# An antibody Fv against ferredoxin

Target ferredoxin: MATYKIIYDREACIGAGVCAAVADKVWVMNDDGKADLVGGKEENGKWVREIDESELEANKQAAEGCPAVVIEIVNKDTDEKVFPK

Starting Fv: VH: DVQLQESGPSLVKPSQTLSLTCSVTGDTSTFYIWSWIRKFPGNRLEYMGYVVITGQTYYNPSLKSRISITRDTSKNQYYLDLNSVTTEDTATYYCANNLGAYWGQGTLVTVSA VL: DIVLTQSPATLSVTPGNSVSLSCRASQSVSEALHWYQQKSHESPRLLIKYASELESGIPSRFRGRGRGTRFRLSINSVETEDFGMYFCQQTRTELFTFGGGTKLEIK

The predicted pose of the binder on its target:
């Protein structure tokens, strides 16, 4: 089962809330109007979390629903970008 | 098939409110953003604003005091109201979803006395 | 506001030749840059999203590249159906903006 990495640029988030609306197990809205990546760790100014293949589709929808490209998804095993391609 | 269709007046007088409806048919389960965009004479495009699935709206600052975008999810419709129009608001108005994955046919609105 | 400057304003090409259209952003937009085609009397049509991802149903002769402030749309072996207006658009900030467009016309 492949493992994926979410990379989230919280400072660039515009607060639209789409990610929390479509993938509420991984994303919640914070009081400051930006989304939090649940279970994420801060690395080099961005928030990072691993997910498995079962969570991939919902998080692709979350990433595609945030047009600013603040959510990136990478296949951890191959380093291939899943979003954006 | 998803279809978007703009409807409303083609002629509006200066100082009046321009009101347009976008009717959406087909499967909208993947829609996250509902937008209004206009094209002026001379091929200049302007993003007017959008409403996201959470209900939050974002408006072009040049229009902020005059624009309202609202949704009626029970009718699969969303609306543009643009107050206090002038001849400079003459344009073709488009509704669009998901950053232009889906567009209406466009409706020309002329603002003239 | 993020200003997108497209060049050239008009590009004349003989069908079968290849072209490259430029879009420059006034500040970094990361990969949040998209390309549209609009032919006379038609609605805009999304070609490329997120700098380089080809939209479903768009011919593979269209290719996008770039990141940050400099972006290009390439059309390999232009066909007669490709003539029209081309616009770039950024979605990096709350205010989405379009470039001024490039007119692709027959030489």
């Amino acid at each position: 089962m492949a493992t994926y990495k979410i990379i989230y640029d919280r400072e660039a988030c515009i607060g639209a809330g789409v990610c929390a609306a479509v993938a509420d197990k991984v994303w919640v809205m914070n009081d400051d109007g930006k989304a939090d990546l649940v279970g994420g760790k801060e690395e080099n100014g961005k928030w990072v979390r691993e997910i498995d293949e079962s969570e991939l589709e919902a998080n692709k929808q979350a990433a595609e629903g945030c047009p600013a490209v603040v959510i990136e998804i990478v296949n951890k095993d191959t380093d291939e970008k899943v979003f954006p391609k | 098939d998803v279809q978007l269709q703009e409807s409303g007046p083609s002629l509006v007088k200066p100082s009046q409110t321009l009101s347009l409806t976008c009717s959406v048919t087909g499967d909208t389960s993947t829609f996250y953003i509902w937008s209004w965009i206009r094209k002026f004479p001379g091929n200049r495009l302007e993003y007017m604003g959008y409403v996201v699935i959470t209900g939050q709206t974002y408006y072009n600052p040049s229009l902020k005091s005059r624009i309202s975008i609202t949704r009626d999810t029970s009718k699969n419709q969303y609306y543009l109201d643009l107050n206090s129009v002038t001849t400079e608001d003459t344009a073709t108005y488009y509704c669009a979803n998901n950053l232009g994955a889906y567009w209406g046919q466009g409706t020309l609105v002329t603002v003239s006395a | 506001d993020i200003v997108l400057t497209q060049s050239p304003a008009t590009l004349s090409v003989t069908p079968g030749n290849s072209v490259s259209l430029s879009c420059r952003a006034s500040q970094s937009v990361s990969e949040a840059l998209h390309w549209y085609q609009q032919k006379s009397h038609e609605s805009p049509r999304l070609l490329i999203k997120y700098a380089s991802e080809l939209e479903s149903g768009i011919p593979s002769r269209f290719r996008g590249r770039g990141r940050g402030t400099r972006f290009r749309l390439s059309i390999n072996s232009v066909e007669t159906e490709d003539f029209g207006m081309y616009f770039c658009q950024q979605t990096r900030t709350e205010l989405f903006t379009f470039g001024g467009g490039t007119k692709l016309e027959i030489k």

The site ran from ferredoxin's I14–G17 loop, past helical V18, V22, E64 and G65, through the P67–V69 loop to the K81–K85 tail. The heavy chain covered the first loop, the light chain met the tail, and both touched P67.

Every structure here, and every gain or loss, was a computational estimate rather than a measurement. Numbering is sequential along each chain, and each variant was built on the baseline, the best design up to then.

## The light-chain edge and the target's tail

The first variant paired light-chain E53→K with F96→V, and the predicted verdict was a large loss. E53 had rested against target K85, and F96 against target P67. No reliable pose emerged, so charge repulsion from lysine and poorer packing from valine remained conjectures.

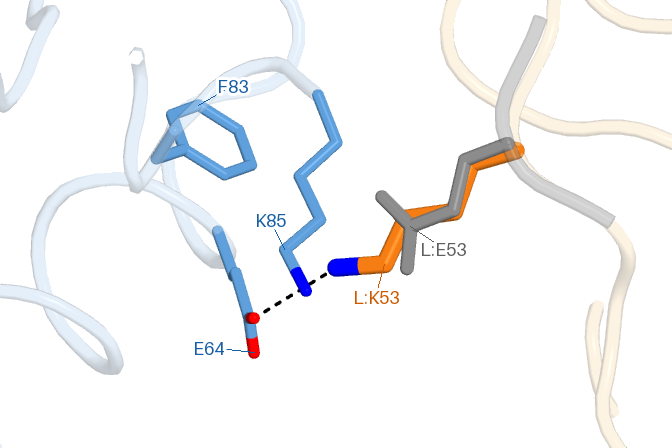
Light-chain E53→K near target E64, F83 and K85, with old side chains gray, new ones orange and target residues blue. In every panel, a dashed line is a polar contact in that particular model; the text counts only contacts that most of the models share.

Next came light-chain S30→D and Y50→S, which lowered predicted affinity. Y50 had hydrogen-bonded to the target's E64 backbone and packed against P67, V69 and F83, whereas little serine only grazed V69 and F83. Position 30 stayed peripheral, but light-chain E31 lost its salt bridge to target K81.

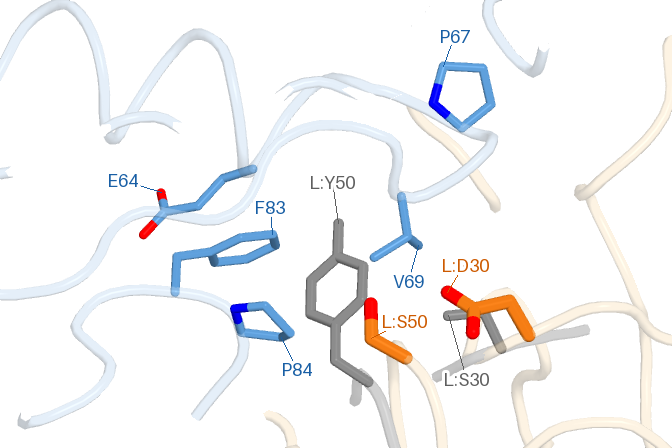
Light-chain Y50→S and S30→D near target E64, P67, V69 and F83.

Introducing heavy-chain I33→H with light-chain A32→F, Y50→D and E53→W brought a steep decline in modelled binding. The original residues had touched target P67, A68, E64 and K85, among others. The complex could not be placed with confidence, leaving the cause unresolved.

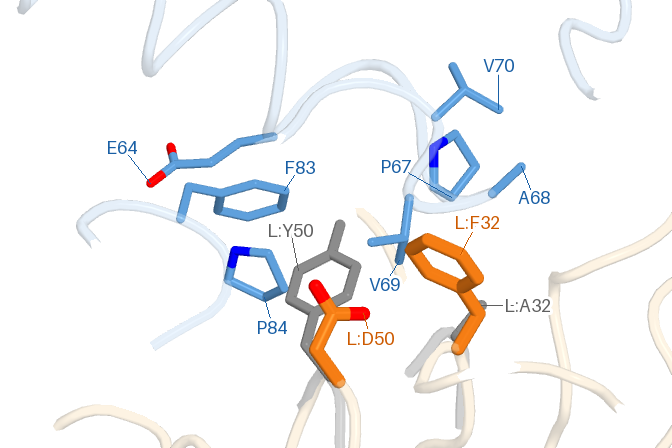
Light-chain A32→F and Y50→D, laid onto the earlier pose, near target E64, P67, A68 and V69.

With heavy-chain Y32→M and I33→L plus light-chain Y50→F and F96→R, the Fv was expected to bind less tightly. Lacking a hydroxyl, F50 could not hydrogen-bond to target E64. M32 kept target V18 and V22 but lost G65, and L33 let go of target P67, although R96 still packed there.

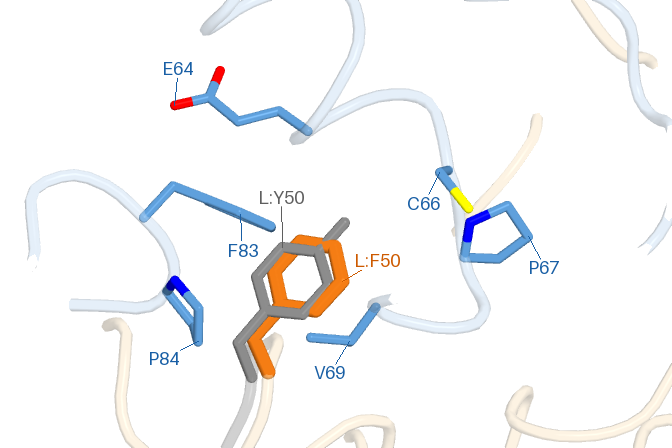
Light-chain Y50→F near target E64, P67, V69 and F83.

## Around P67 and its flanking loops

For heavy-chain Y50→N and T54→N with light-chain E53→L and F96→V, the computed verdict was a large loss. Heavy-chain Y50 had only brushed target I14, while T54 had hydrogen-bonded to the target's A16 backbone. No dependable pose was available to explain the result.

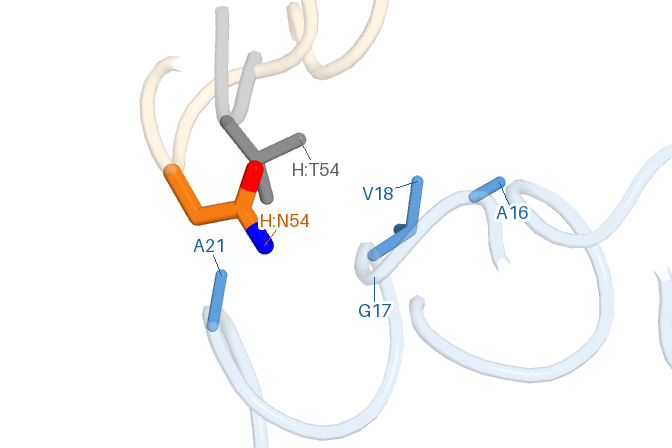
Heavy-chain T54→N near target A16, G17 and V18.

Heavy-chain Q56→R together with light-chain Y50→H raised predicted affinity, and this variant became the baseline. Histidine kept the hydrogen bond to the target's E64 backbone and packed against E64 and F83, giving up P67 and V69. A ring bearing a hydrogen-bond donor seemed to suit that spot. R56, however, only skimmed target I14, G15 and G33, and neither replacement was tested alone.

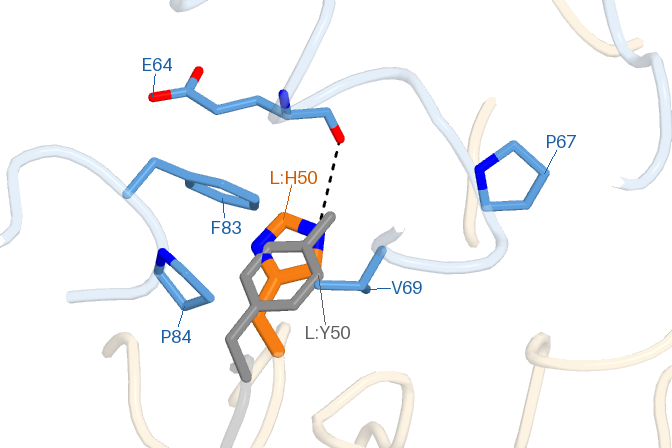
Light-chain Y50→H near target E64, V69 and F83.

Introducing heavy-chain I33→V and light-chain A32→S sharply weakened modelled binding. I33 had packed against target P67, and A32 against target A68 and V69. Shortening one and making the other polar may have loosened this nonpolar centre, but the pose was too uncertain to tell.

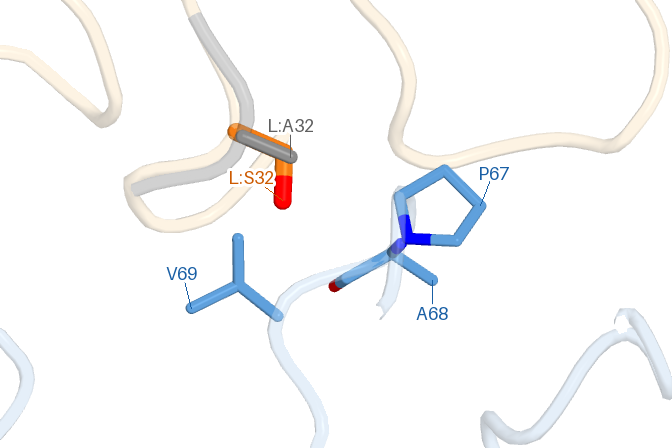
Light-chain A32→S, laid onto the earlier pose, near target P67, A68 and V69.

With heavy-chain I53→F and T54→E plus light-chain T91→S and F96→S, binding was expected to be weaker. S91 preserved the hydrogen bond to the target's P67 backbone, but S96 no longer reached that proline. F53 lost target A21, and E54 found no lasting partner. New hydrogen bonds from heavy-chain R56 to target G15 and A16 apparently did not compensate.

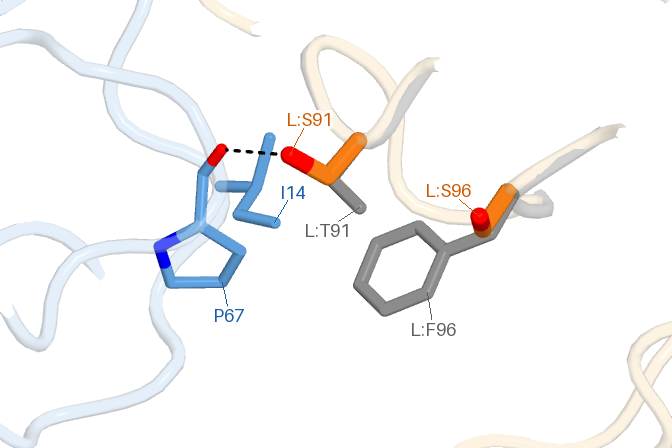
Light-chain T91→S and F96→S near target I14 and P67.

Light-chain A32→V with T91→P was predicted to be a large loss. Valine retained alanine's contacts with target A68 and V69. Proline still touched target P67 but, having neither a hydroxyl nor a backbone NH, gave up threonine's hydrogen bonds to P67 and A68, a plausible source of the penalty.

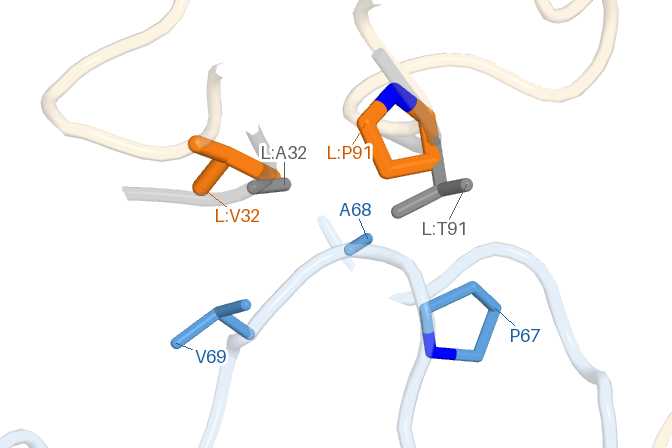
Light-chain A32→V and T91→P near target P67, A68 and V69.

Heavy-chain Y32→W, V52→Q and Y58→H with light-chain R92→N greatly lowered computed affinity. R92 had formed a salt bridge with target D9 and hydrogen bonds to the A68 and V69 backbone, and Y58 had bonded to the target's I14 and G15 backbone. Shorter side chains might have fallen short, though no trustworthy pose showed it.

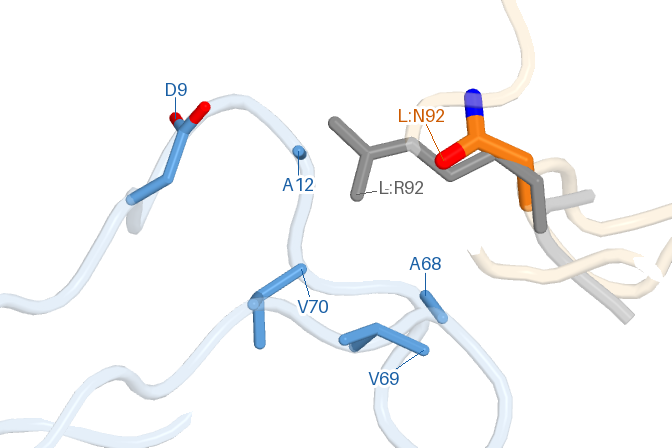
Light-chain R92→N near target D9, A68 and V69.

Introducing light-chain E31→P and F96→Y produced a steep predicted decline. Position 31 shifted from target P84 to V69, while Y96 still met target P67. Heavy-chain V52 lost target A16 and heavy-chain L99 lost P67. Proline may have distorted its loop, or the added hydroxyl may have fitted poorly.

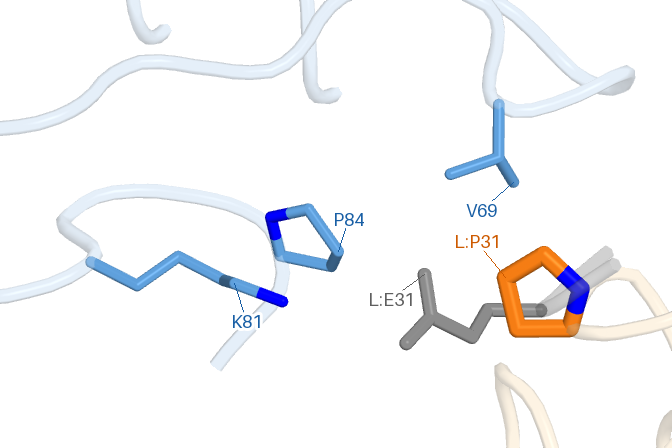
Light-chain E31→P near target V69, K81 and P84.

## The heavy-chain loops and their light-chain neighbours

With heavy-chain I33→Y and Y50→F, the Fv was expected to bind more tightly, and both replacements entered the baseline. Y33 packed against target P67 as isoleucine had, but an aromatic face often suits a proline ring particularly well. F50 remained marginal at target I14. Heavy-chain T54 and R56 gained hydrogen bonds to the target backbone at A16 and G15, so the benefit may have been partly indirect.

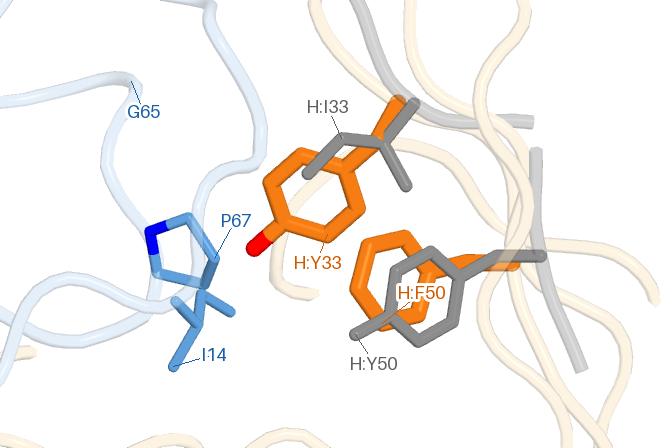
Heavy-chain I33→Y and Y50→F near target I14, G65 and P67.

For heavy-chain Y33→L, I53→L and Y58→F with light-chain S52→K, the computed verdict was a loss. Leucine at 33 again failed to hold target P67. F58 still packed against target A16 but, without the hydroxyl, lost the hydrogen bonds to the I14–A16 backbone. Contacts at the other two positions were unchanged.

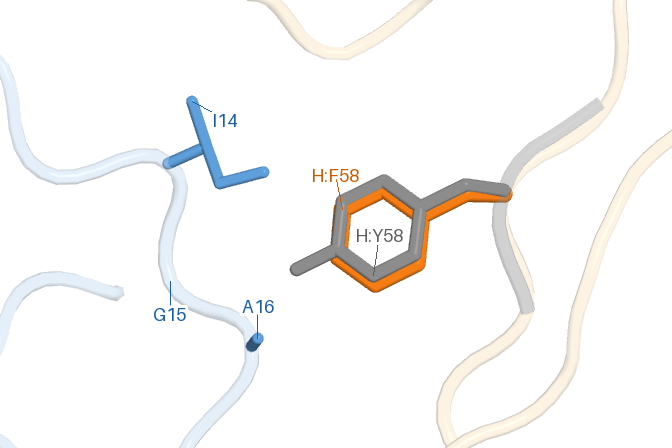
Heavy-chain Y58→F near target I14, G15 and A16.

Light-chain E31→I with A32→Y lowered predicted affinity considerably. I31 kept target P84 but could not form the salt bridge to K81. Y32 gained a hydrogen bond to the target's V69 backbone yet lost A68, and light-chain T91 came away from target P67. The bulky ring may have wedged the centre apart.

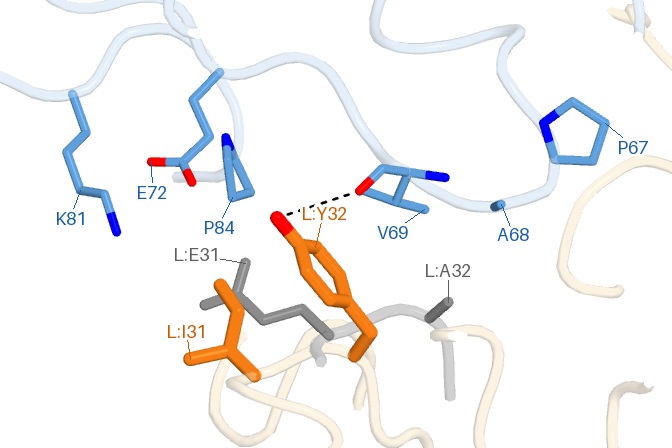
Light-chain A32→Y and E31→I near target P67, A68, V69 and K81.

Introducing heavy-chain Y32→H, I53→M and T54→L with light-chain R92→Y caused a large decline in modelled binding. The heavy-chain residues had touched the target between A16 and V22, and tyrosine could not supply arginine's charge opposite target D9. Without a convincing pose, no single replacement could be blamed.

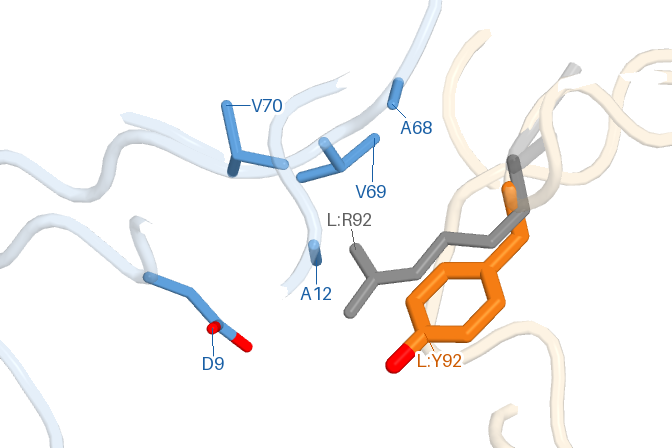
Light-chain R92→Y near target D9, A68 and V69.

With heavy-chain Y33→I and V52→W plus light-chain S52→D and F96→I, binding was expected to be much weaker. Where valine had only grazed the target, W52 packed against I14, A16 and P67. It may have crowded its neighbours, since heavy-chain T54 and Y58 lost hydrogen bonds to the target's I14–A16 backbone. I33 still touched target P67, I96 did not, and D52 stayed peripheral.

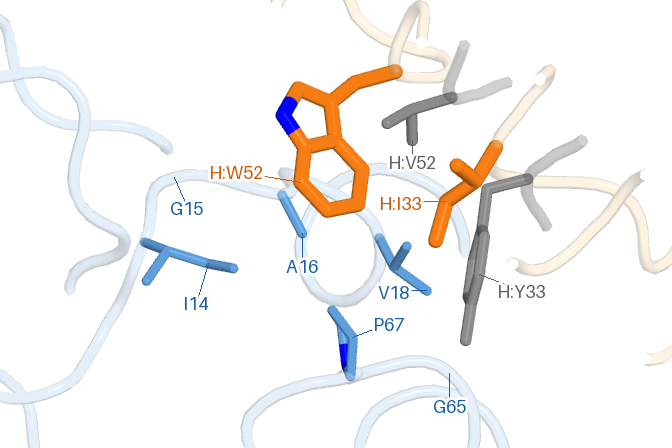
Heavy-chain V52→W and Y33→I near target I14, A16 and P67.

For heavy-chain Y32→W, Y33→W and T54→I with light-chain E31→Q, the predicted verdict was a gain, and all were kept. W32 covered target V18 and V22, though no longer G65, and W33 lay against target P67. I54 traded a hydrogen bond for packing on target A16 and G17, while Q31 kept target P84 without the K81 salt bridge. Broader nonpolar surfaces may have outweighed the lost polar contacts. Y32→W had also appeared in a heavily penalized variant, so its accompanying replacements evidently mattered.

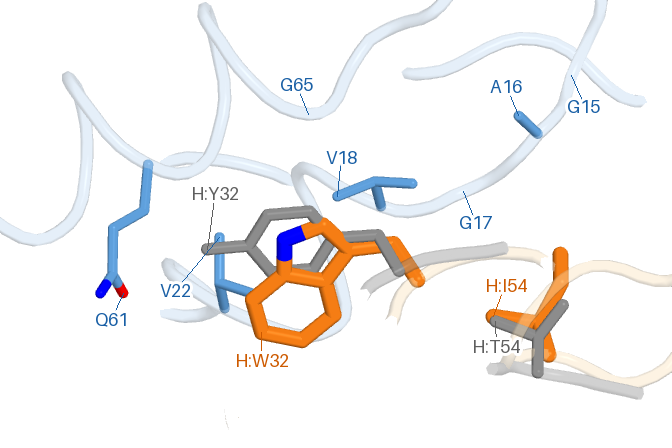
Heavy-chain Y32→W and T54→I near target A16, G17, V18 and V22.

## The assembled interface

That variant was the best overall, with a confidently modelled interface and far stronger predicted binding than the start. It carried heavy-chain Y32→W, I33→W, Y50→F, T54→I and Q56→R, with light-chain E31→Q and Y50→H.

Final Fv: VH: DVQLQESGPSLVKPSQTLSLTCSVTGDTSTFWWWSWIRKFPGNRLEYMGFVVIIGRTYYNPSLKSRISITRDTSKNQYYLDLNSVTTEDTATYYCANNLGAYWGQGTLVTVSA VL: DIVLTQSPATLSVTPGNSVSLSCRASQSVSQALHWYQQKSHESPRLLIKHASELESGIPSRFRGRGRGTRFRLSINSVETEDFGMYFCQQTRTELFTFGGGTKLEIK

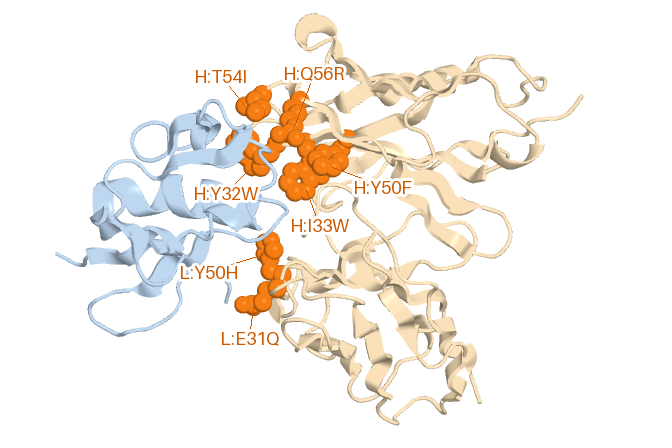
The final complex, with the target pale blue, the binder pale orange and side chains differing from the start as orange spheres.

Because replacements always came in groups, the preferences were inferences. The predictions favored enclosing target P67 with a large aromatic at heavy-chain 33, phenylalanine at light-chain 96 and a hydrogen-bonding threonine at light-chain 91. They also favored a large ring at heavy-chain 32 over target V18 and V22, and histidine at light-chain 50 against target E64 and F83.

The target's exposed backbone suited hydrogen-bond donors: heavy-chain Y58 and R56 at I14–A16, and light-chain R92 at A68 and V69, where it also paired with target D9. Light-chain A32 and heavy-chain V52 appeared best left compact, whereas heavy-chain 54 accepted isoleucine and light-chain 31 did not need its charge.

The predictions argued against bulk at those compact positions, leucine at heavy-chain 33, proline at light-chain 31 or 91, and giving up heavy-chain Y58 or light-chain E53, R92 or F96.